# Substitutions in a minibinder against a nucleotidyltransferase

The target is a nucleotidyltransferase from Actinomycetota.

Target sequence: MTGPRRLNEPRPARVRADAGGRPLAVEGRAVEAVRESWLVEDRWWTDRPLRRRYWEVVTSDGSDVVVFRDLIAESWFAHRA

Starting binder: SAERLYRLLMRNLRRLRAERARRGRRSPEATARELERMIREEEPGVESVTVEMEESEETDANGNPYLDVTVRIPERPQ

Nothing here is measured: all structures and effects on binding are computed predictions.

## 1. Design L13H/R14N/V71K/P74W

In the binder's first helix, Leu13 rests on target Trp38 and Arg14 forms a salt bridge with target Glu56. Binder Val71 pairs its strand backbone with target Leu39 and Glu41, while loop residue Pro74 grazes target Trp44 and Trp45.

With all four replaced, predicted affinity drops far below that of the start. No reliable bound arrangement emerges, and no substitution can be singled out.

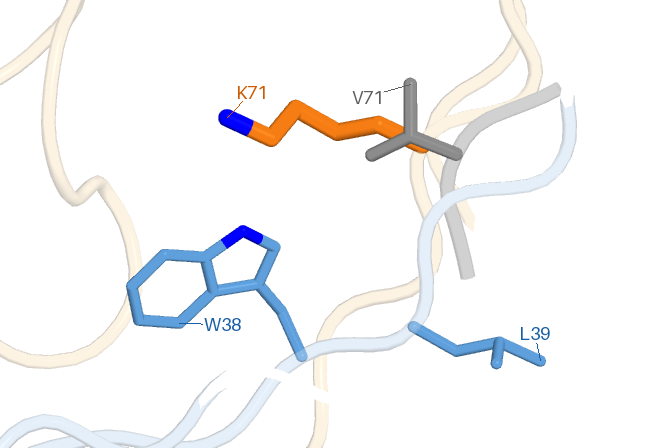
V71K laid onto the earlier pose, with the old side chain gray, the new one orange, and target Trp38 and Leu39 blue. Each close-up shows one of several predicted models, with close polar atoms joined by dashes; the text goes by what most predictions agree on, which may be fewer bonds.

## 2. Design D68N

Asp68, in the binder's second strand, has no lasting contact with the target.

With D68N, the binder is predicted to rank far above the start, and this becomes the best design so far. Asn68 hydrogen-bonds to target Ser37, perhaps because an amide can donate hydrogen bonds as well as accept them. Nearby, binder Leu67 gains a backbone hydrogen bond to target Glu36, and binder Tyr66 trades target Val34 for Glu36.

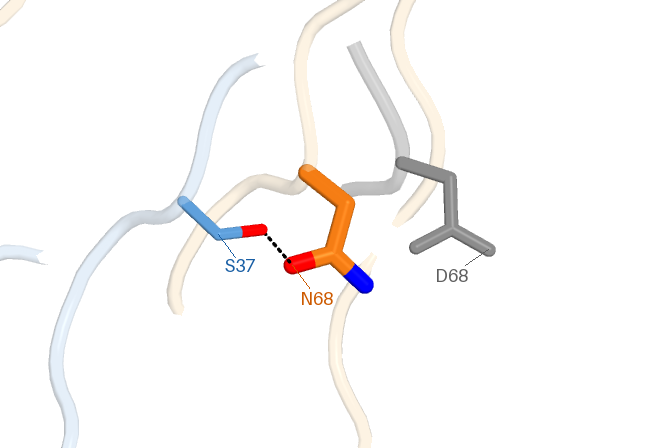
D68N beside target Ser37.

## 3. Design L13K/R14F/N68H/R76Q

Binder Leu13 touches target Glu36 and Trp38, and Asn68 bonds to target Ser37. Binder Arg14 and loop residue Arg76 pair with target Glu56 and Asp42, respectively.

Together the substitutions greatly weaken modelled binding and leave the pose uncertain. Removing two salt bridges could contribute, though neither loss is isolated.

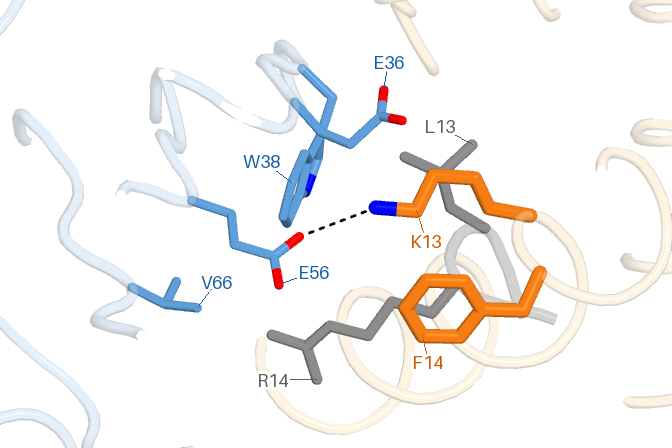
L13K and R14F with target Glu36, Trp38, Glu56 and Val66.

## 4. Design E58D

Glu58, in a binder loop, forms a salt bridge with target Arg22 and leans on target Val34.

Given E58D, the design is expected to fall far short of the best design so far. Aspartate keeps the charge on a shorter side chain, and without a dependable pose the contacts do not explain the loss.

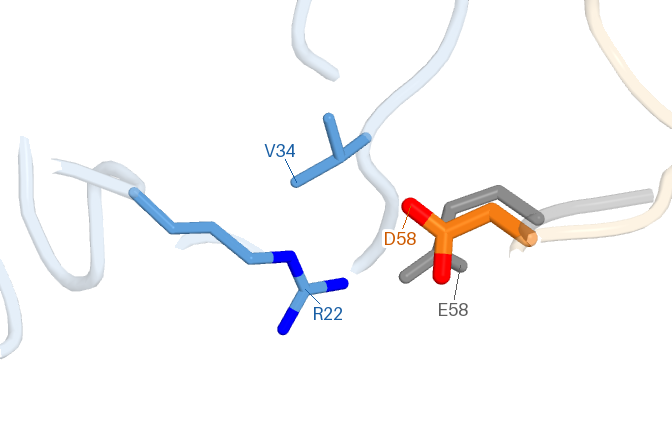
E58D laid onto the earlier pose, near target Arg22 and Val34.

## 5. Design V71R

Binder Val71 makes backbone hydrogen bonds with target Leu39 and Glu41.

With arginine here, computed affinity decreases sharply against the best design so far, and the binder finds no clear position. Valine favors strand geometry, so a long, charged replacement may unsettle the pairing.

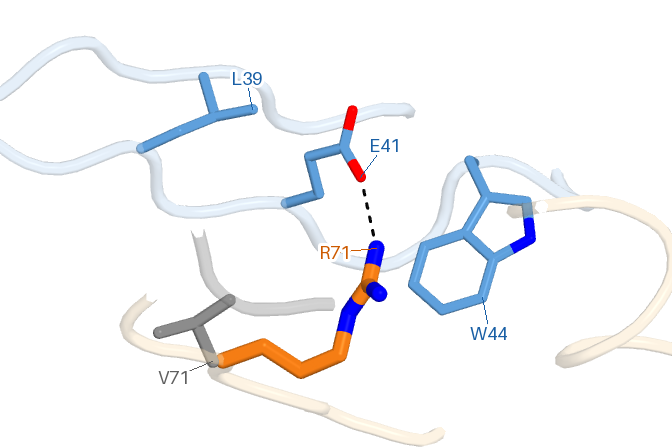
V71R with target Leu39, Glu41 and Trp44.

## 6. Design E3L

Glu3, early in the binder's first helix, lies against target Pro10 and forms a salt bridge with target Arg52.

With E3L, the binder is predicted to rank far below the best design so far, its placement unresolved. Leucine offers a nonpolar surface but no charge, which suggests that the salt bridge matters.

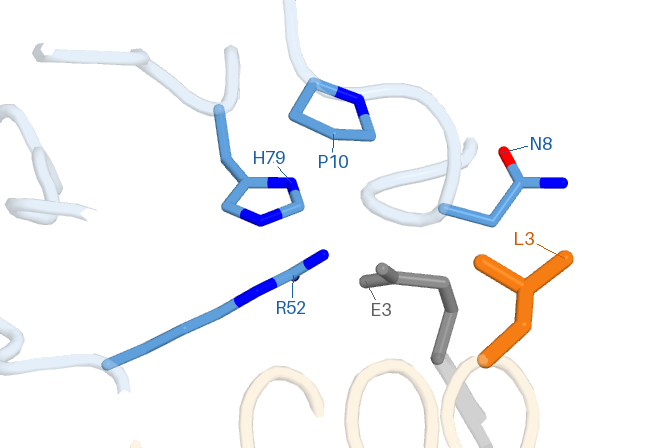
E3L among target Asn8, Pro10, Arg52 and His79.

## 7. Design E3A/S27D/T31A/E75I

Binder Glu3 pairs with target Arg52, and loop residue Glu75 rests on target Trp44 and Trp45. Binder Ser27, in a loop, and Thr31, in the second helix, make no steady contact.

The combination severely weakens predicted binding and yields no trustworthy complex. Losing the Glu3 charge may suffice, but the other substitutions could share the cost.

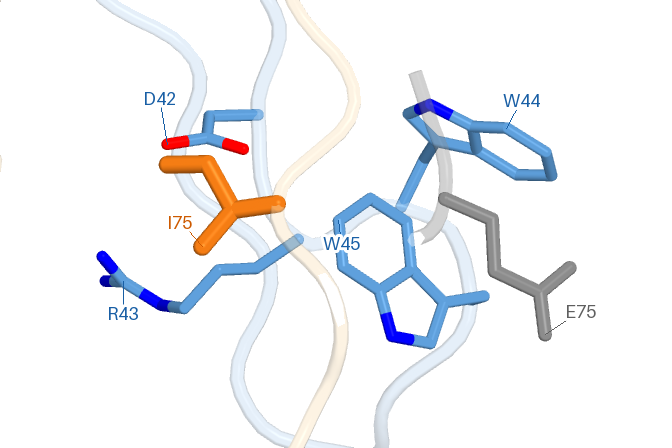
E75I laid onto the earlier pose, with target Asp42, Arg43, Trp44 and Trp45.

## 8. Design E3Q/R7F/I73N/E75Y

Besides Glu3 and Glu75, this design replaces binder Arg7, a helix residue touching target Asn8 and His79, and binder Ile73, whose loop backbone bonds to target Glu41 and Trp44.

It is expected to bind far less well than the best design so far, and its pose is undetermined. Glutamine keeps glutamate's shape without its charge, one possible cause among several.

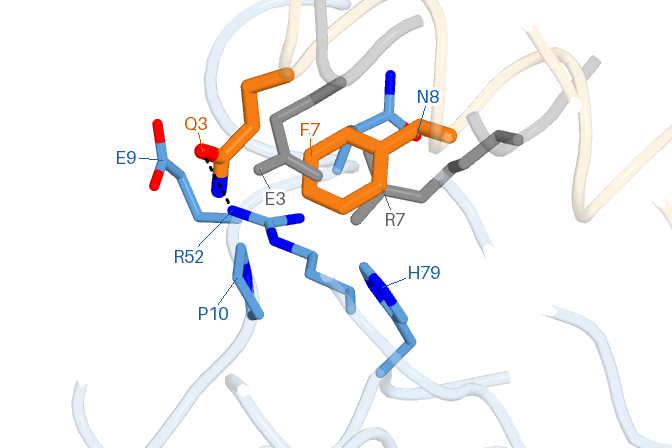
R7F and E3Q near target Asn8, Pro10, Arg52 and His79.

## 9. Design E3R

This substitution reverses the charge of binder Glu3, the partner of target Arg52.

Predicted affinity is much lower than for the best design so far, with no settled complex. The two arginines may repel, although neutral leucine also fares poorly, so the missing acid is the simpler explanation.

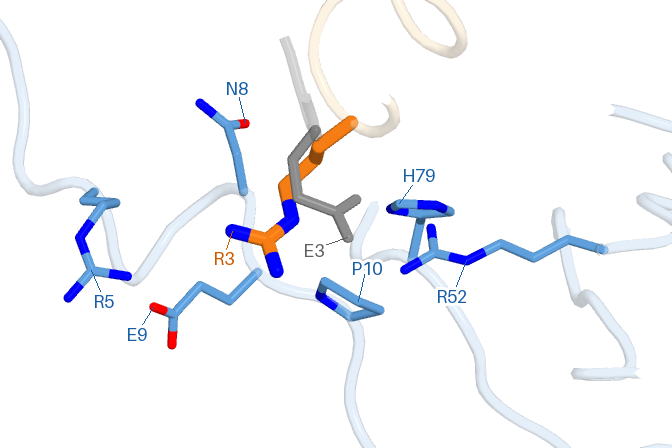
E3R laid onto the earlier pose, near target Arg5, Pro10, Arg52 and His79.

## 10. Design L9F/N68T/V71F/R76Y

Leu9, in the binder's first helix, only brushes target Val40. Binder Asn68 and Val71 hydrogen-bond along the target strand, and binder Arg76 meets target Asp42 and Trp45.

With these substitutions, the binder ranks far beneath the best design so far in predicted binding. Three new aromatic rings may crowd the interface, but there is no reliable pose to confirm it.

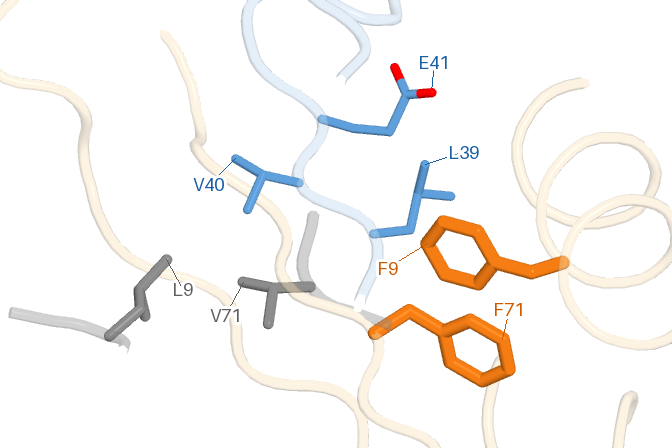
V71F and L9F with target Leu39, Val40 and Glu41.

## 11. Design E3Y/R14E/L67R/V69A

Binder Glu3 and Arg14 supply helix salt bridges. In the binder's second strand, Leu67 and Val69 pair with the backbone of target Ser37, and Val69 also contacts target Trp38 and Leu39.

The set strongly weakens computed binding and leaves the interface undefined. Helix and strand may both suffer, but their shares cannot be separated.

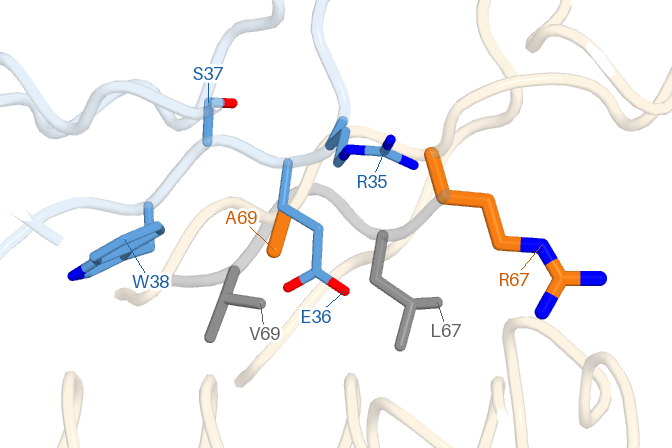
V69A and L67R along target Arg35, Glu36, Ser37 and Trp38.

## 12. Design Y6F/T50E/E58D/A61E

Tyr6, in the binder's first helix, touches target Val40, Leu50 and Arg52 and hydrogen-bonds to target Asp42. Binder Glu58 pairs with target Arg22. Binder Thr50, in the first strand, and Ala61, in a loop, have no regular target partner.

This design is expected to surpass the best design so far, and all four substitutions are carried forward. Phe6 now lies against target Trp38, Tyr54 and Val66, and binder Leu9 and Leu35 also reach Trp38. Losing the hydroxyl may let the ring settle into a more hydrophobic site, though Y6F is not tested alone.

Binder Glu50 and Glu61 make no steady contact, while Asp58 keeps the salt bridge. E58D, so costly alone, is tolerated in this company for reasons the contacts do not reveal.

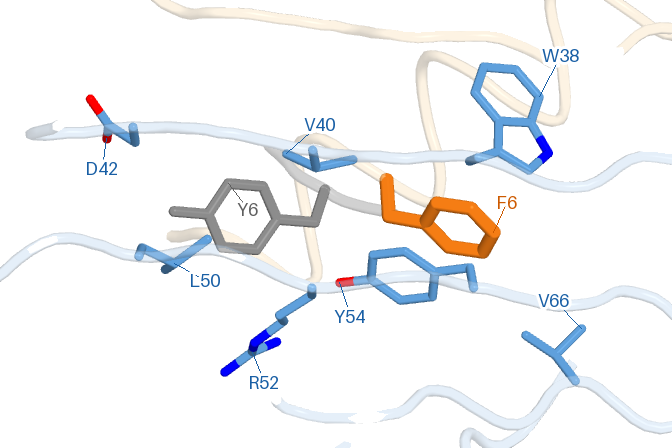
Y6F among target Trp38, Val40, Asp42, Leu50, Arg52, Tyr54 and Val66.

## 13. Design L67V

Binder Leu67 hydrogen-bonds through its backbone to target Glu36 and Ser37.

With valine here, modelled affinity falls steeply from that of the best design so far, and the pose becomes doubtful. Valine could make the same backbone bonds, so the contacts leave this unexplained.

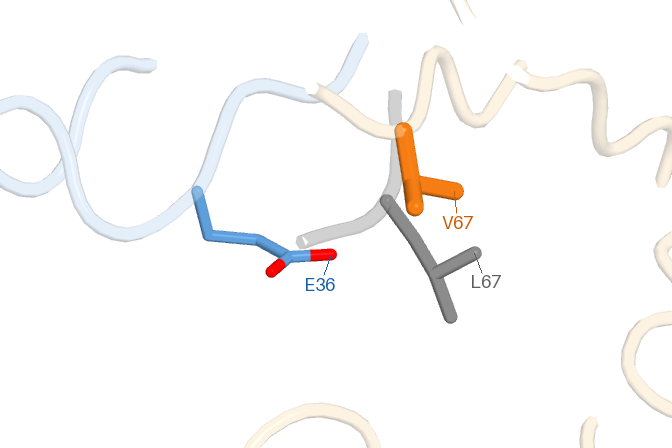
L67V beside target Glu36.

## 14. Design E3V/D58F/L67I/V69Q

Binder Glu3 and Asp58 pair with target Arg52 and Arg22, respectively, while binder Leu67 and Val69 line the target strand.

With all four changed, the binder is predicted to rank far behind the best design so far, without a convincing pose. Plausible causes include the two lost acids and a polar side chain beside target Trp38.

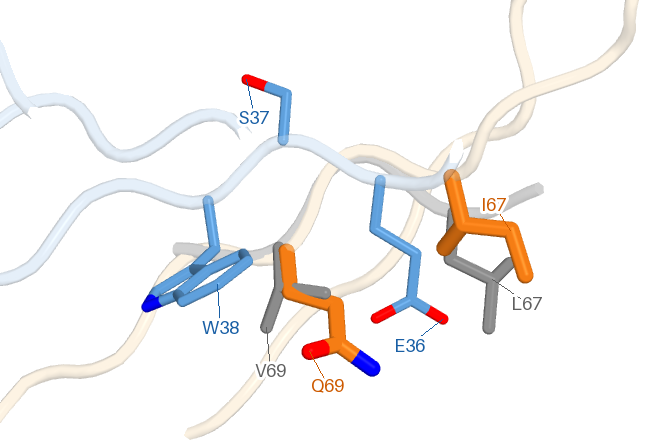
V69Q and L67I with target Glu36, Ser37 and Trp38.

## 15. Design F6H/V71L/R72F/I73T

Binder Phe6 and Val71 now both touch target Trp38, with Val71 also against target Val40. Binder Arg72 rests on target Trp44, and binder Ile73 on target Asp42.

These substitutions greatly weaken predicted binding, and no firm pose results. The more polar histidine may suit the hydrophobic site poorly, but the other three changes could matter as much.

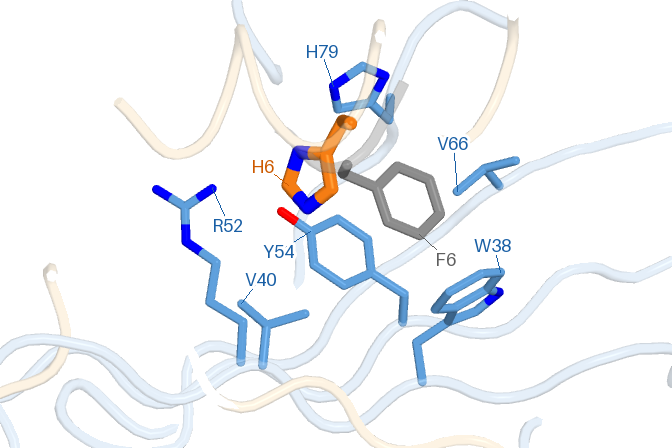
F6H laid onto the earlier pose, near target Trp38, Val40, Tyr54 and Val66.

## 16. Design E75K

Binder Glu75 lies against target Trp44 and Trp45.

Given E75K, the design is expected to roughly equal the best design so far, and the substitution is not kept. Lys75 touches the same tryptophans, while a few helix contacts shift. The packing probably depends more on the side chain's methylene groups than on its charge.

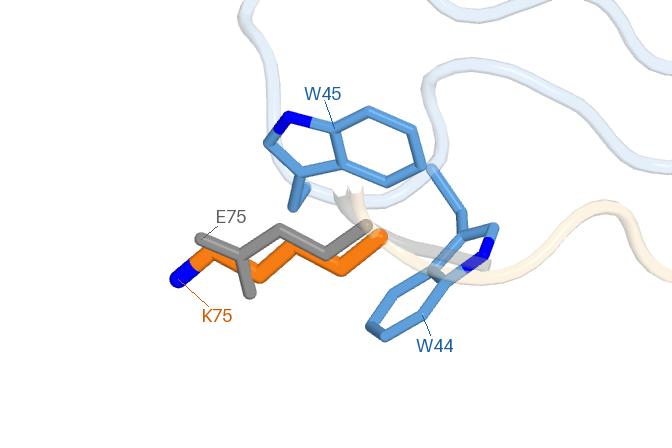
E75K against target Trp44 and Trp45.

## What the predictions favor

The best design overall is design 12, which carries Y6F/T50E/E58D/A61E/D68N and is predicted to bind far better than the start, with a confidently modelled interface.

Final binder: SAERLFRLLMRNLRRLRAERARRGRRSPEATARELERMIREEEPGVESVEVEMEESEDTDENGNPYLNVTVRIPERPQ

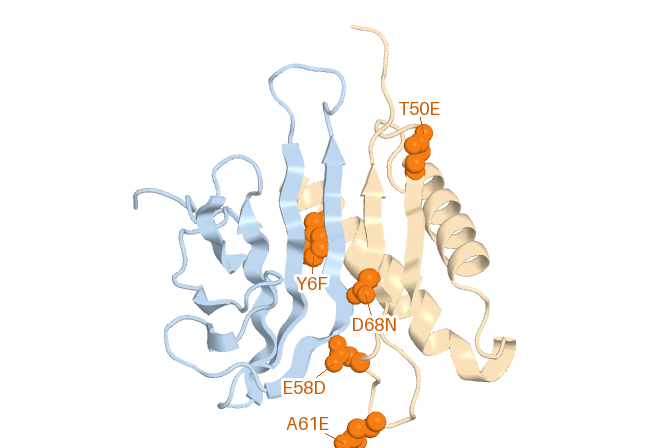
The final complex, with the target pale blue, the binder pale orange, and side chains that differ from the start as orange spheres.

The predictions favor a binder whose residues 67 to 73 pair backbone to backbone with target Ser37, Leu39 and Glu41. Asparagine at binder position 68, bonded to Ser37, is the only gain traced to a single substitution. Target Trp38 gathers nonpolar side chains: binder Phe6, Leu9, Met10, Leu13, Leu35, Val69 and Val71.

Around this core, the favored design matches charges. Binder acids at 3 and 58 meet target Arg52 and Arg22, and binder arginines at 14, 17 and 76 meet target Glu56, Glu36 and Asp42. Binder position 75 accepts either glutamate or lysine.

On the evidence of single substitutions, the predictions disfavor removing the binder's acid at 3, placing arginine at 71, or shortening Leu67 to valine. Aspartate at 58 depends on context and is tolerated only alongside Y6F/T50E/A61E among the designs tried.